# Shaping a minibinder for a hemerythrin-like protein

The target, a Campylobacterota protein containing a hemerythrin-like metal-binding domain: MEFYMIELNTIPLVPIDSMNETHLEEVEIINTLLTQLQAKADFVVISKTFEELLEHMQEHFATEEKMMQDAHYPSFRMHKADHDKVLNETRYAEMEWRNRKEIDALKAYFEEEILTWLDQHIKAMDTPMADFLGTKHARYGL

The starting design, a 93-residue helical minibinder: MDAVRLLYELVKRGELERAYRARRRIERTGLAGYSPEDLERFRREFLRYLVYLRRLAKRGGTVEEARRELESSEFSDLFKVIVRRHVARVLAQ

The two are predicted to dock like this:
Amino acid sequence: MEFYMIELNTIPLVPIDSMNETHLEEVEIINTLLTQLQAKADFVVISKTFEELLEHMQEHFATEEKMMQDAHYPSFRMHKADHDKVLNETRYAEMEWRNRKEIDALKAYFEEEILTWLDQHIKAMDTPMADFLGTKHARYGL
Amino acid sequence: MDAVRLLYELVKRGELERAYRARRRIERTGLAGYSPEDLERFRREFLRYLVYLRRLAKRGGTVEEARRELESSEFSDLFKVIVRRHVARVLAQ
């Protein structure tokens, strides 16, 4: 079975370009991390990419949450709760990585949990958000 | 006209919304007769190139690096032609 990576052409697109750019950038960081894990790269290299990913996720979610707050998006709390849950789970995975240095466990976590979460989150939560913002704020609908 | 320099200057100034609008204008005013699949490929590659340019700007990269990336095998010949033919045109508007 071939090593799994997200094809950039398969990321769901939403009607807000800045959200699509952020999602694409995040998948590129995840794919870099998965490549490093598959190649059994040095602990410091993998850990630096993981730190970069966490920083990107935090900014990604904060930006979407501010957009939702500014627009008084009705489902803001549910959307933020999903952000908080995955961010907490990913921070826990980073702590386990630093403690155990188990490449296969970290690789499985991203392949089985994070990639699935991202696809489902974009489809179920980001798409309705982007639709709402596009109809309410013309600049976001570009 | 140097499409790469124009895009990279926008990115360095943080004017990403202008770049997004330019892409939309290219699709609206320059890509008649292209298949839906080609339009989707252009849209995705334009977003990928902008992500690259943003990361390049953060590390202080040069327009020559940006140009080499556009000409690389990471981007389809279709994308290269569209960027070279239309980006400067729509940004002048």

The site on the target is largely helical and rich in acids, including Asp17, Glu21, Glu25 and Glu28. Alongside them lie the nonpolar Leu8 and Leu24 and a loop carrying Ile11 and Leu13. The binder meets this surface with its second and third helices.

Every structure and outcome here is computed, and none has been measured. Each design adds substitutions to the baseline, the best design so far, and is compared with it.

## Design 1

Problem: For predicted binding, do we tag R48I, in binder helix 3, as better, worse or a tie?

Solution: Far better. Ile48 packs against target Leu8 and Leu24, just as Arg48 does, so the contacts alone do not explain the gain. A compact hydrocarbon plausibly suits two leucines better than a long, charged side chain. This design becomes the baseline.

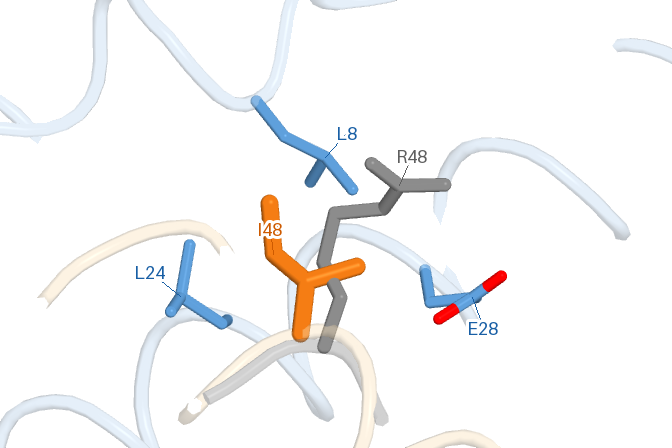
R48I beside target Leu8, Leu24 and Glu28, with the old side chain gray, the new one orange and target residues blue. In every panel, a dashed line is a polar contact in that particular model; the discussion ignores those that don't recur across predictions.

## Design 2

Problem: Is A19L, in binder helix 2, a predicted improvement or a regression?

Solution: Neither; it performs about on par. Position 19 makes no lasting contact with the target as alanine or leucine, so the added bulk seems to have nothing to grip. The baseline stands.

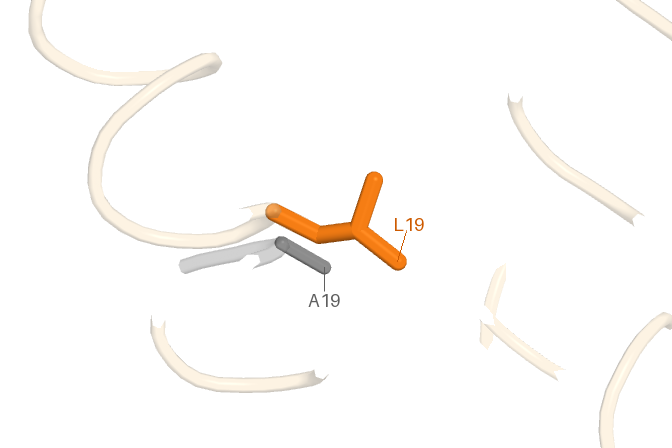
A19L, with no target residue near enough to draw.

## Design 3

Problem: Is any binding penalty expected from Y20N, in helix 2?

Solution: None to speak of, and no bonus either. Binder Tyr20 rests on target Asp17, Ser18 and Glu21 and hydrogen-bonds to Glu21. Asn20 keeps only the Asp17 packing and the hydrogen bond. Nearby, binder Leu16 gains contact with Glu21, while Arg54 loses its salt bridge to it. The ring appears dispensable here, but the baseline retains it.

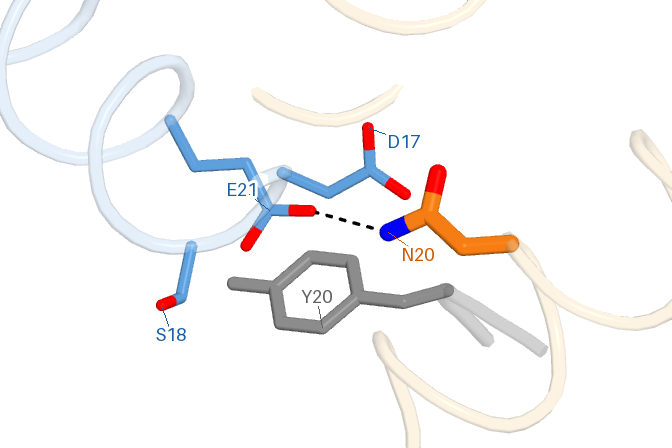
Y20N with target Asp17, Ser18 and Glu21.

## Design 4

Problem: With R23K + L50A, in helices 2 and 3, is the binder predicted to become less sticky?

Solution: Yes, much less. Lys23 preserves the salt bridge from Arg23 to target Asp17, and Ala50 gives up only a faint touch on Glu21. Elsewhere, binder Tyr20 leaves Ser18, Leu47 leaves Asp17, and Arg55 switches from Glu52, its partner in the baseline, to Glu28. These small changes do not clearly account for the loss, and neither substitution can be singled out. Both are dropped.

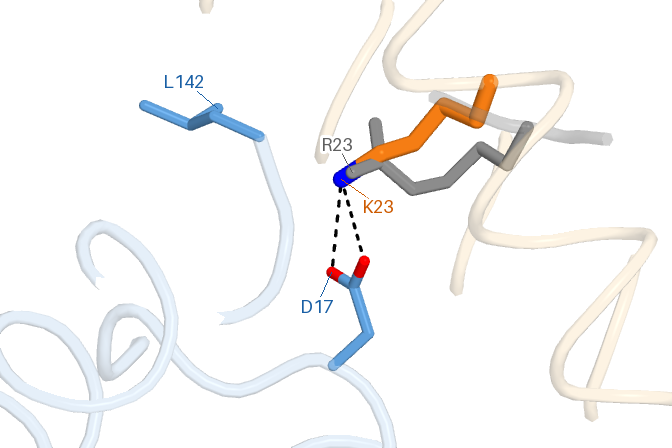
R23K with target Asp17 and Leu142.

## Design 5

Problem: What is the computed binding consequence of G30A, in helix 2?

Solution: Reduced binding. Neither Gly30 nor Ala30 holds a target contact, though binder Arg43 gains bonds to target Val14 and Asp17 and Leu47 slips off Asp17. The cause is unclear; perhaps glycine allows a backbone shape that alanine strains. Gly30 stays.

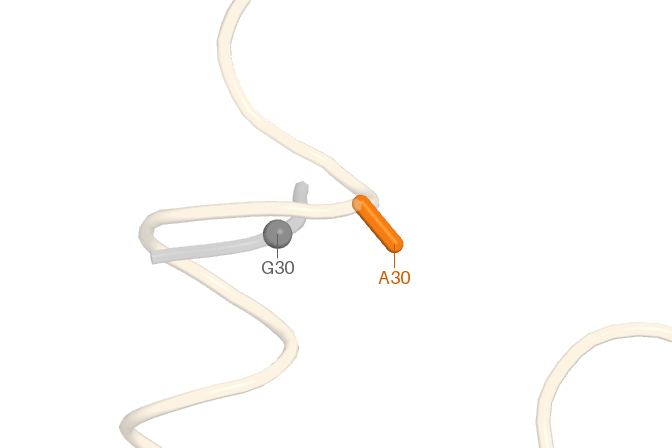
G30A, with no target residue within drawing range.

## Design 6

Problem: How should we tag L16M, in helix 2, for predicted binding: better, worse or a tie?

Solution: Roughly a tie. Leucine and methionine both just graze target Glu21, and the other contacts hold. Exchanging similar nonpolar side chains at the rim seems to matter little, and the baseline is unchanged.

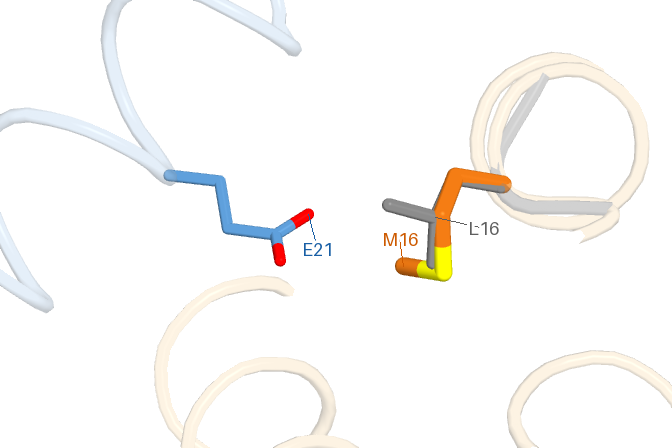
L16M with target Glu21.

## Design 7

Problem: Does R44F, in helix 3, improve modelled binding or set it back?

Solution: It is a large setback. Binder Arg44 hydrogen-bonds to the backbone of target Leu8 and Ile11 and lies against Asn9 and Leu13. With Phe44, the binder cannot be placed reliably on the target. Phenylalanine's side chain cannot donate hydrogen bonds, so an anchor to the target backbone is probably lost. Arg44 stays.

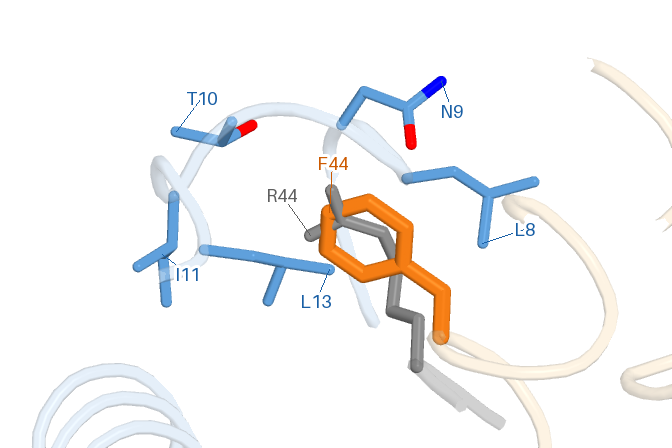
R44F with target Leu8, Asn9, Thr10, Ile11 and Leu13.

## Design 8

Problem: Does Y20H + R55H, in helices 2 and 3, carry a predicted penalty?

Solution: Yes, a heavy one. His20 keeps the Asp17 packing and Glu21 hydrogen bond on the target, much like the tolerated Asn20. His55, shorter than arginine and mostly uncharged, loses the salt bridge to target Glu52 and finds no other partner. That casts suspicion on position 55, although the pairing prevents a firm verdict. Neither is kept.

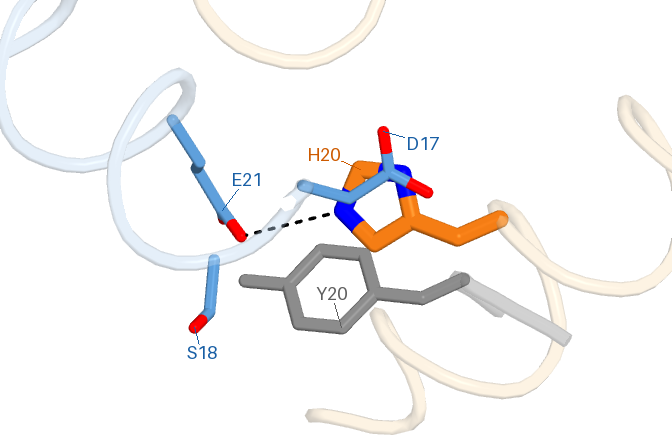
Y20H with target Asp17, Ser18 and Glu21.

## Design 9

Problem: Should we expect Y20H + R43V, in helices 2 and 3, to make the binder less sticky?

Solution: Yes, far less. In the baseline, Tyr20 covers target Asp17, Ser18 and Glu21, and Arg43 leans on Leu13. The variant yields no dependable arrangement from which to read new contacts. Valine may be too short to reach the target loop, but His20 appears in two poor designs and could share the blame. The baseline stands.

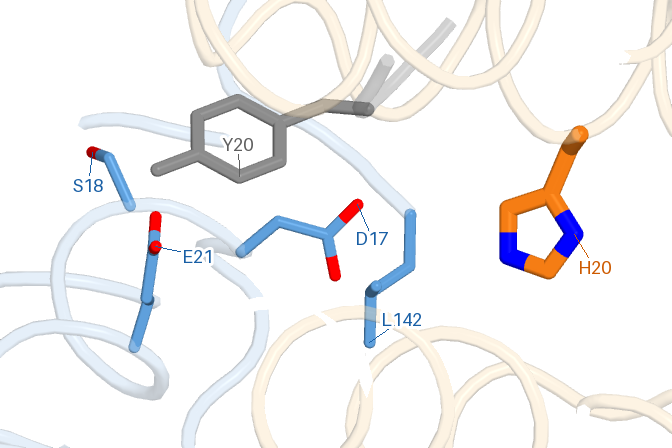
Y20H laid onto the earlier design's pose, with target Asp17, Ser18, Glu21 and Leu142.

## Design 10

Problem: How would you summarise the predicted effect of L50K, in helix 3?

Solution: Reduced binding. Where Leu50 only brushes target Glu21, Lys50 packs against it and forms a salt bridge. However, the binder shifts, and its Tyr20 loses the hydrogen bond to Glu21 along with packing on Asp17 and Ser18. The new ion pair seems to cost more in overall fit than it earns. Leu50 stays.

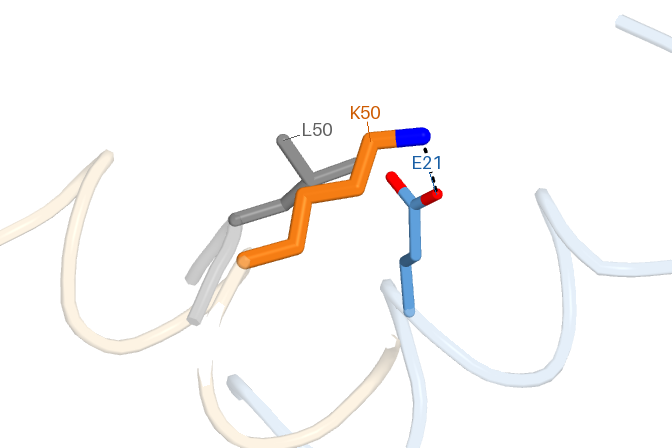
L50K with target Glu21.

## Design 11

Problem: Is R23N + R55A, in helices 2 and 3, predicted to be better, worse or a tie?

Solution: Far worse. Binder Arg23 and Arg55 form salt bridges with target Asp17 and Glu52 respectively, and with both replaced no trustworthy complex emerges. Removing two positive charges opposite an acidic surface is a likely cause, though their shares cannot be separated. Both arginines stay.

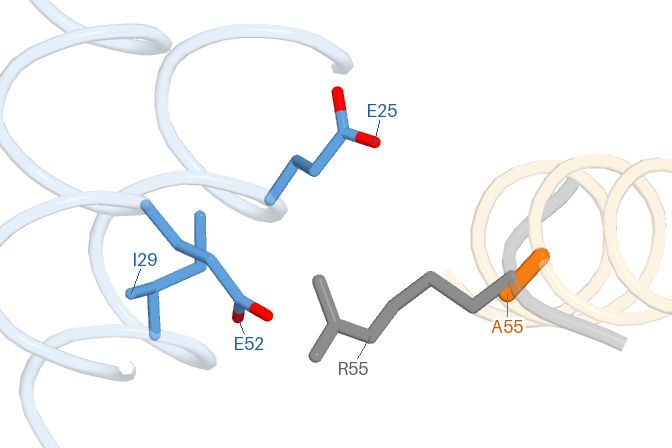
R55A with target Glu25, Ile29 and Glu52.

## Design 12

Problem: In computed binding, is D38E + V81E, in helices 3 and 5, a step forward or back?

Solution: Neither; it is about level. These binder positions have no persistent target contact before or after. The extra negative charge is presumably too remote to be repelled by the site. The baseline is unchanged.

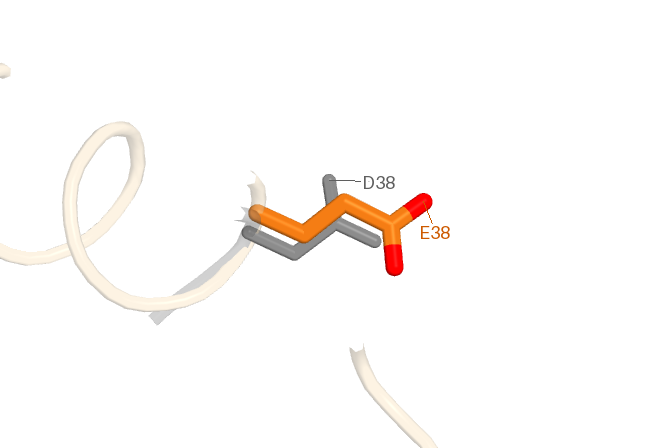
D38E, with no target residue close enough to show.

## Design 13

Problem: Any predicted binding penalty from R24L + R43Y, in helices 2 and 3?

Solution: None; it is a bonus. Leu24 gives up the salt bridge from binder Arg24 to target Asp17, along with contacts to Gly141 and Leu142. Tyr43 keeps the Leu13 packing of Arg43, adds packing on Asp17, and hydrogen-bonds to Asp17 and Asn20. Binder Glu40 also settles against Leu13, while Leu47 leaves Asp17.

A ring tipped with a hydroxyl plausibly suits this meeting of nonpolar and polar groups, but neither substitution is tested alone. Both enter the baseline.

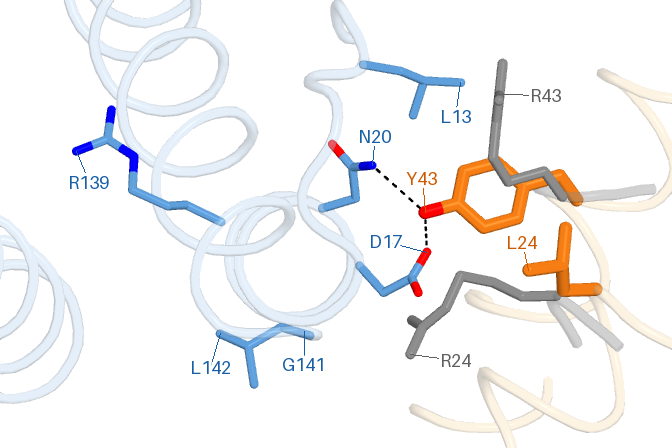
R43Y and R24L with target Leu13, Asp17, Asn20, Arg139, Gly141 and Leu142.

## Design 14

Problem: Does R54Q, in helix 3, leave the binder less sticky in the prediction?

Solution: Yes, by a wide margin. Binder Arg54 forms salt bridges with target Glu21 and Glu25, whereas neutral Gln54 manages only a hydrogen bond to Glu21. This pair of acids apparently wants a positive charge. Arg54 stays.

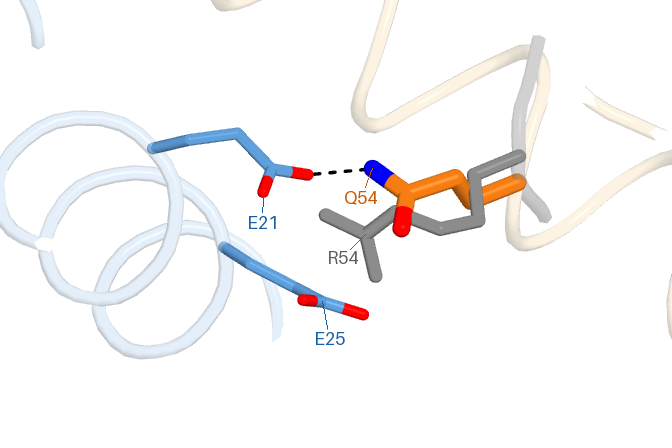
R54Q with target Glu21 and Glu25.

## Design 15

Problem: What does Y20R + Y43R, in helices 2 and 3, mean for predicted binding?

Solution: Reduced binding. Arg20 forms a salt bridge with target Glu21 but packs only on Ser18. Arg43 pairs with Asp17 and bonds to the Val14 backbone, giving up the tyrosine's packing and its hydrogen bond to Asn20. Binder Glu40 leaves Leu13, and Leu47 moves off target Leu24 toward Leu13, Asp17 and Glu21. Added charge seems a poor trade for the two rings, whose separate contributions remain unknown. Both tyrosines stay.

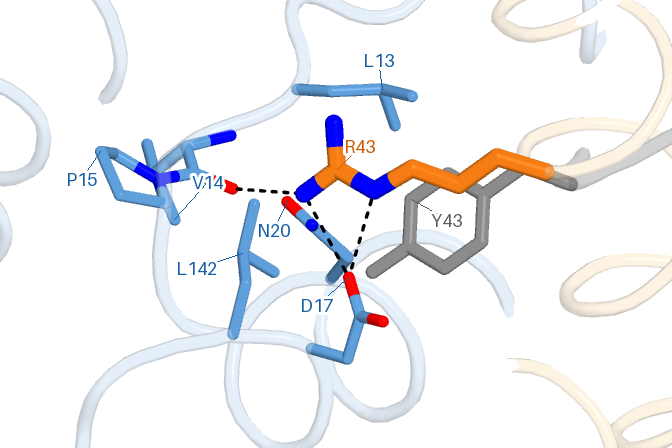
Y43R with target Leu13, Val14, Pro15, Asp17, Asn20 and Leu142.

## Design 16

Problem: Which tag fits the prediction for Y20R + R89K, in helices 2 and 5: better, worse or tie?

Solution: Worse, by a long way. Binder Tyr20 sits on target Asp17, Ser18 and Glu21, while Arg89 has no stable target contact. The variant's placement is too uncertain to interpret. Arg20 is the likelier culprit, given its location and the previous result, but it is never tested alone. Neither is kept.

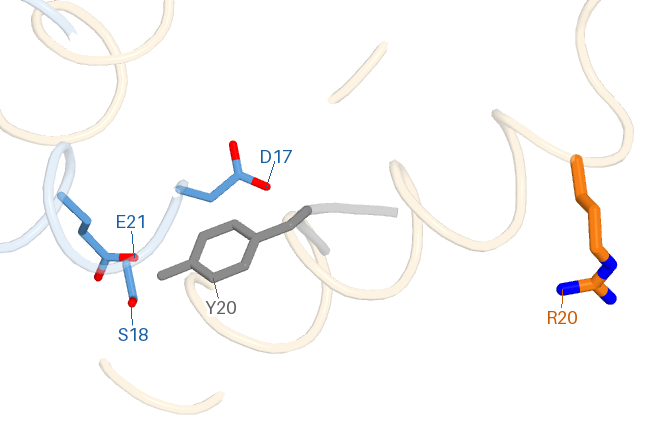
Y20R laid onto the earlier design's pose, with target Asp17, Ser18 and Glu21.

## What this target wants

The best overall is Design 13, carrying R24L + R43Y + R48I: MDAVRLLYELVKRGELERAYRARLRIERTGLAGYSPEDLERFYREFLIYLVYLRRLAKRGGTVEEARRELESSEFSDLFKVIVRRHVARVLAQ

It is predicted to bind far better than the start, with a confidently modelled interface.

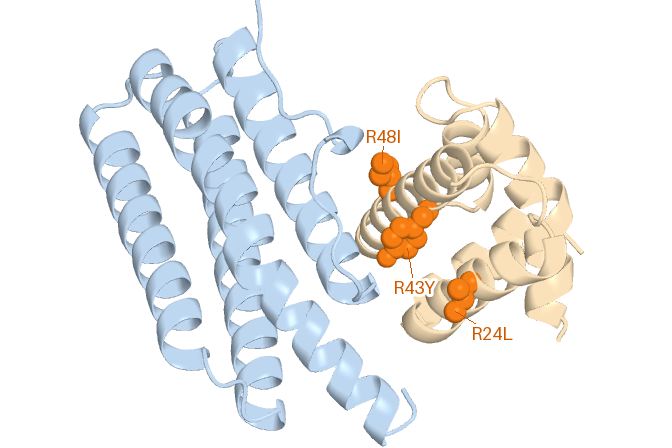
The final complex, with the target pale blue, the binder pale orange and side chains that differ from the start as orange spheres.

The predictions favor an interface carried mainly by binder helix 3. They prefer nonpolar isoleucine at 48, against target Leu8, with Leu47 on Asn20 and Leu24 and Val51 on Glu25. At 43 they favor tyrosine, introduced together with Leu24 on the binder, to combine packing with hydrogen bonds to Asp17 and Asn20.

Single substitutions support arginine at 44, for the target backbone around Leu8 to Ile11, and at 54, for Glu21 and Glu25. Paired substitutions more tentatively support Arg23, facing Asp17, and Arg55, facing Glu25 and Glu52. Position 20 accepts tyrosine or asparagine, each hydrogen-bonding to Glu21.

The predictions discourage replacing those arginines with neutral residues, putting alanine at 30, or adding positive charge simply because the site is acidic: Lys50 and the designs with Arg20 all fare worse. They favor charge at particular positions, supported by close packing around it.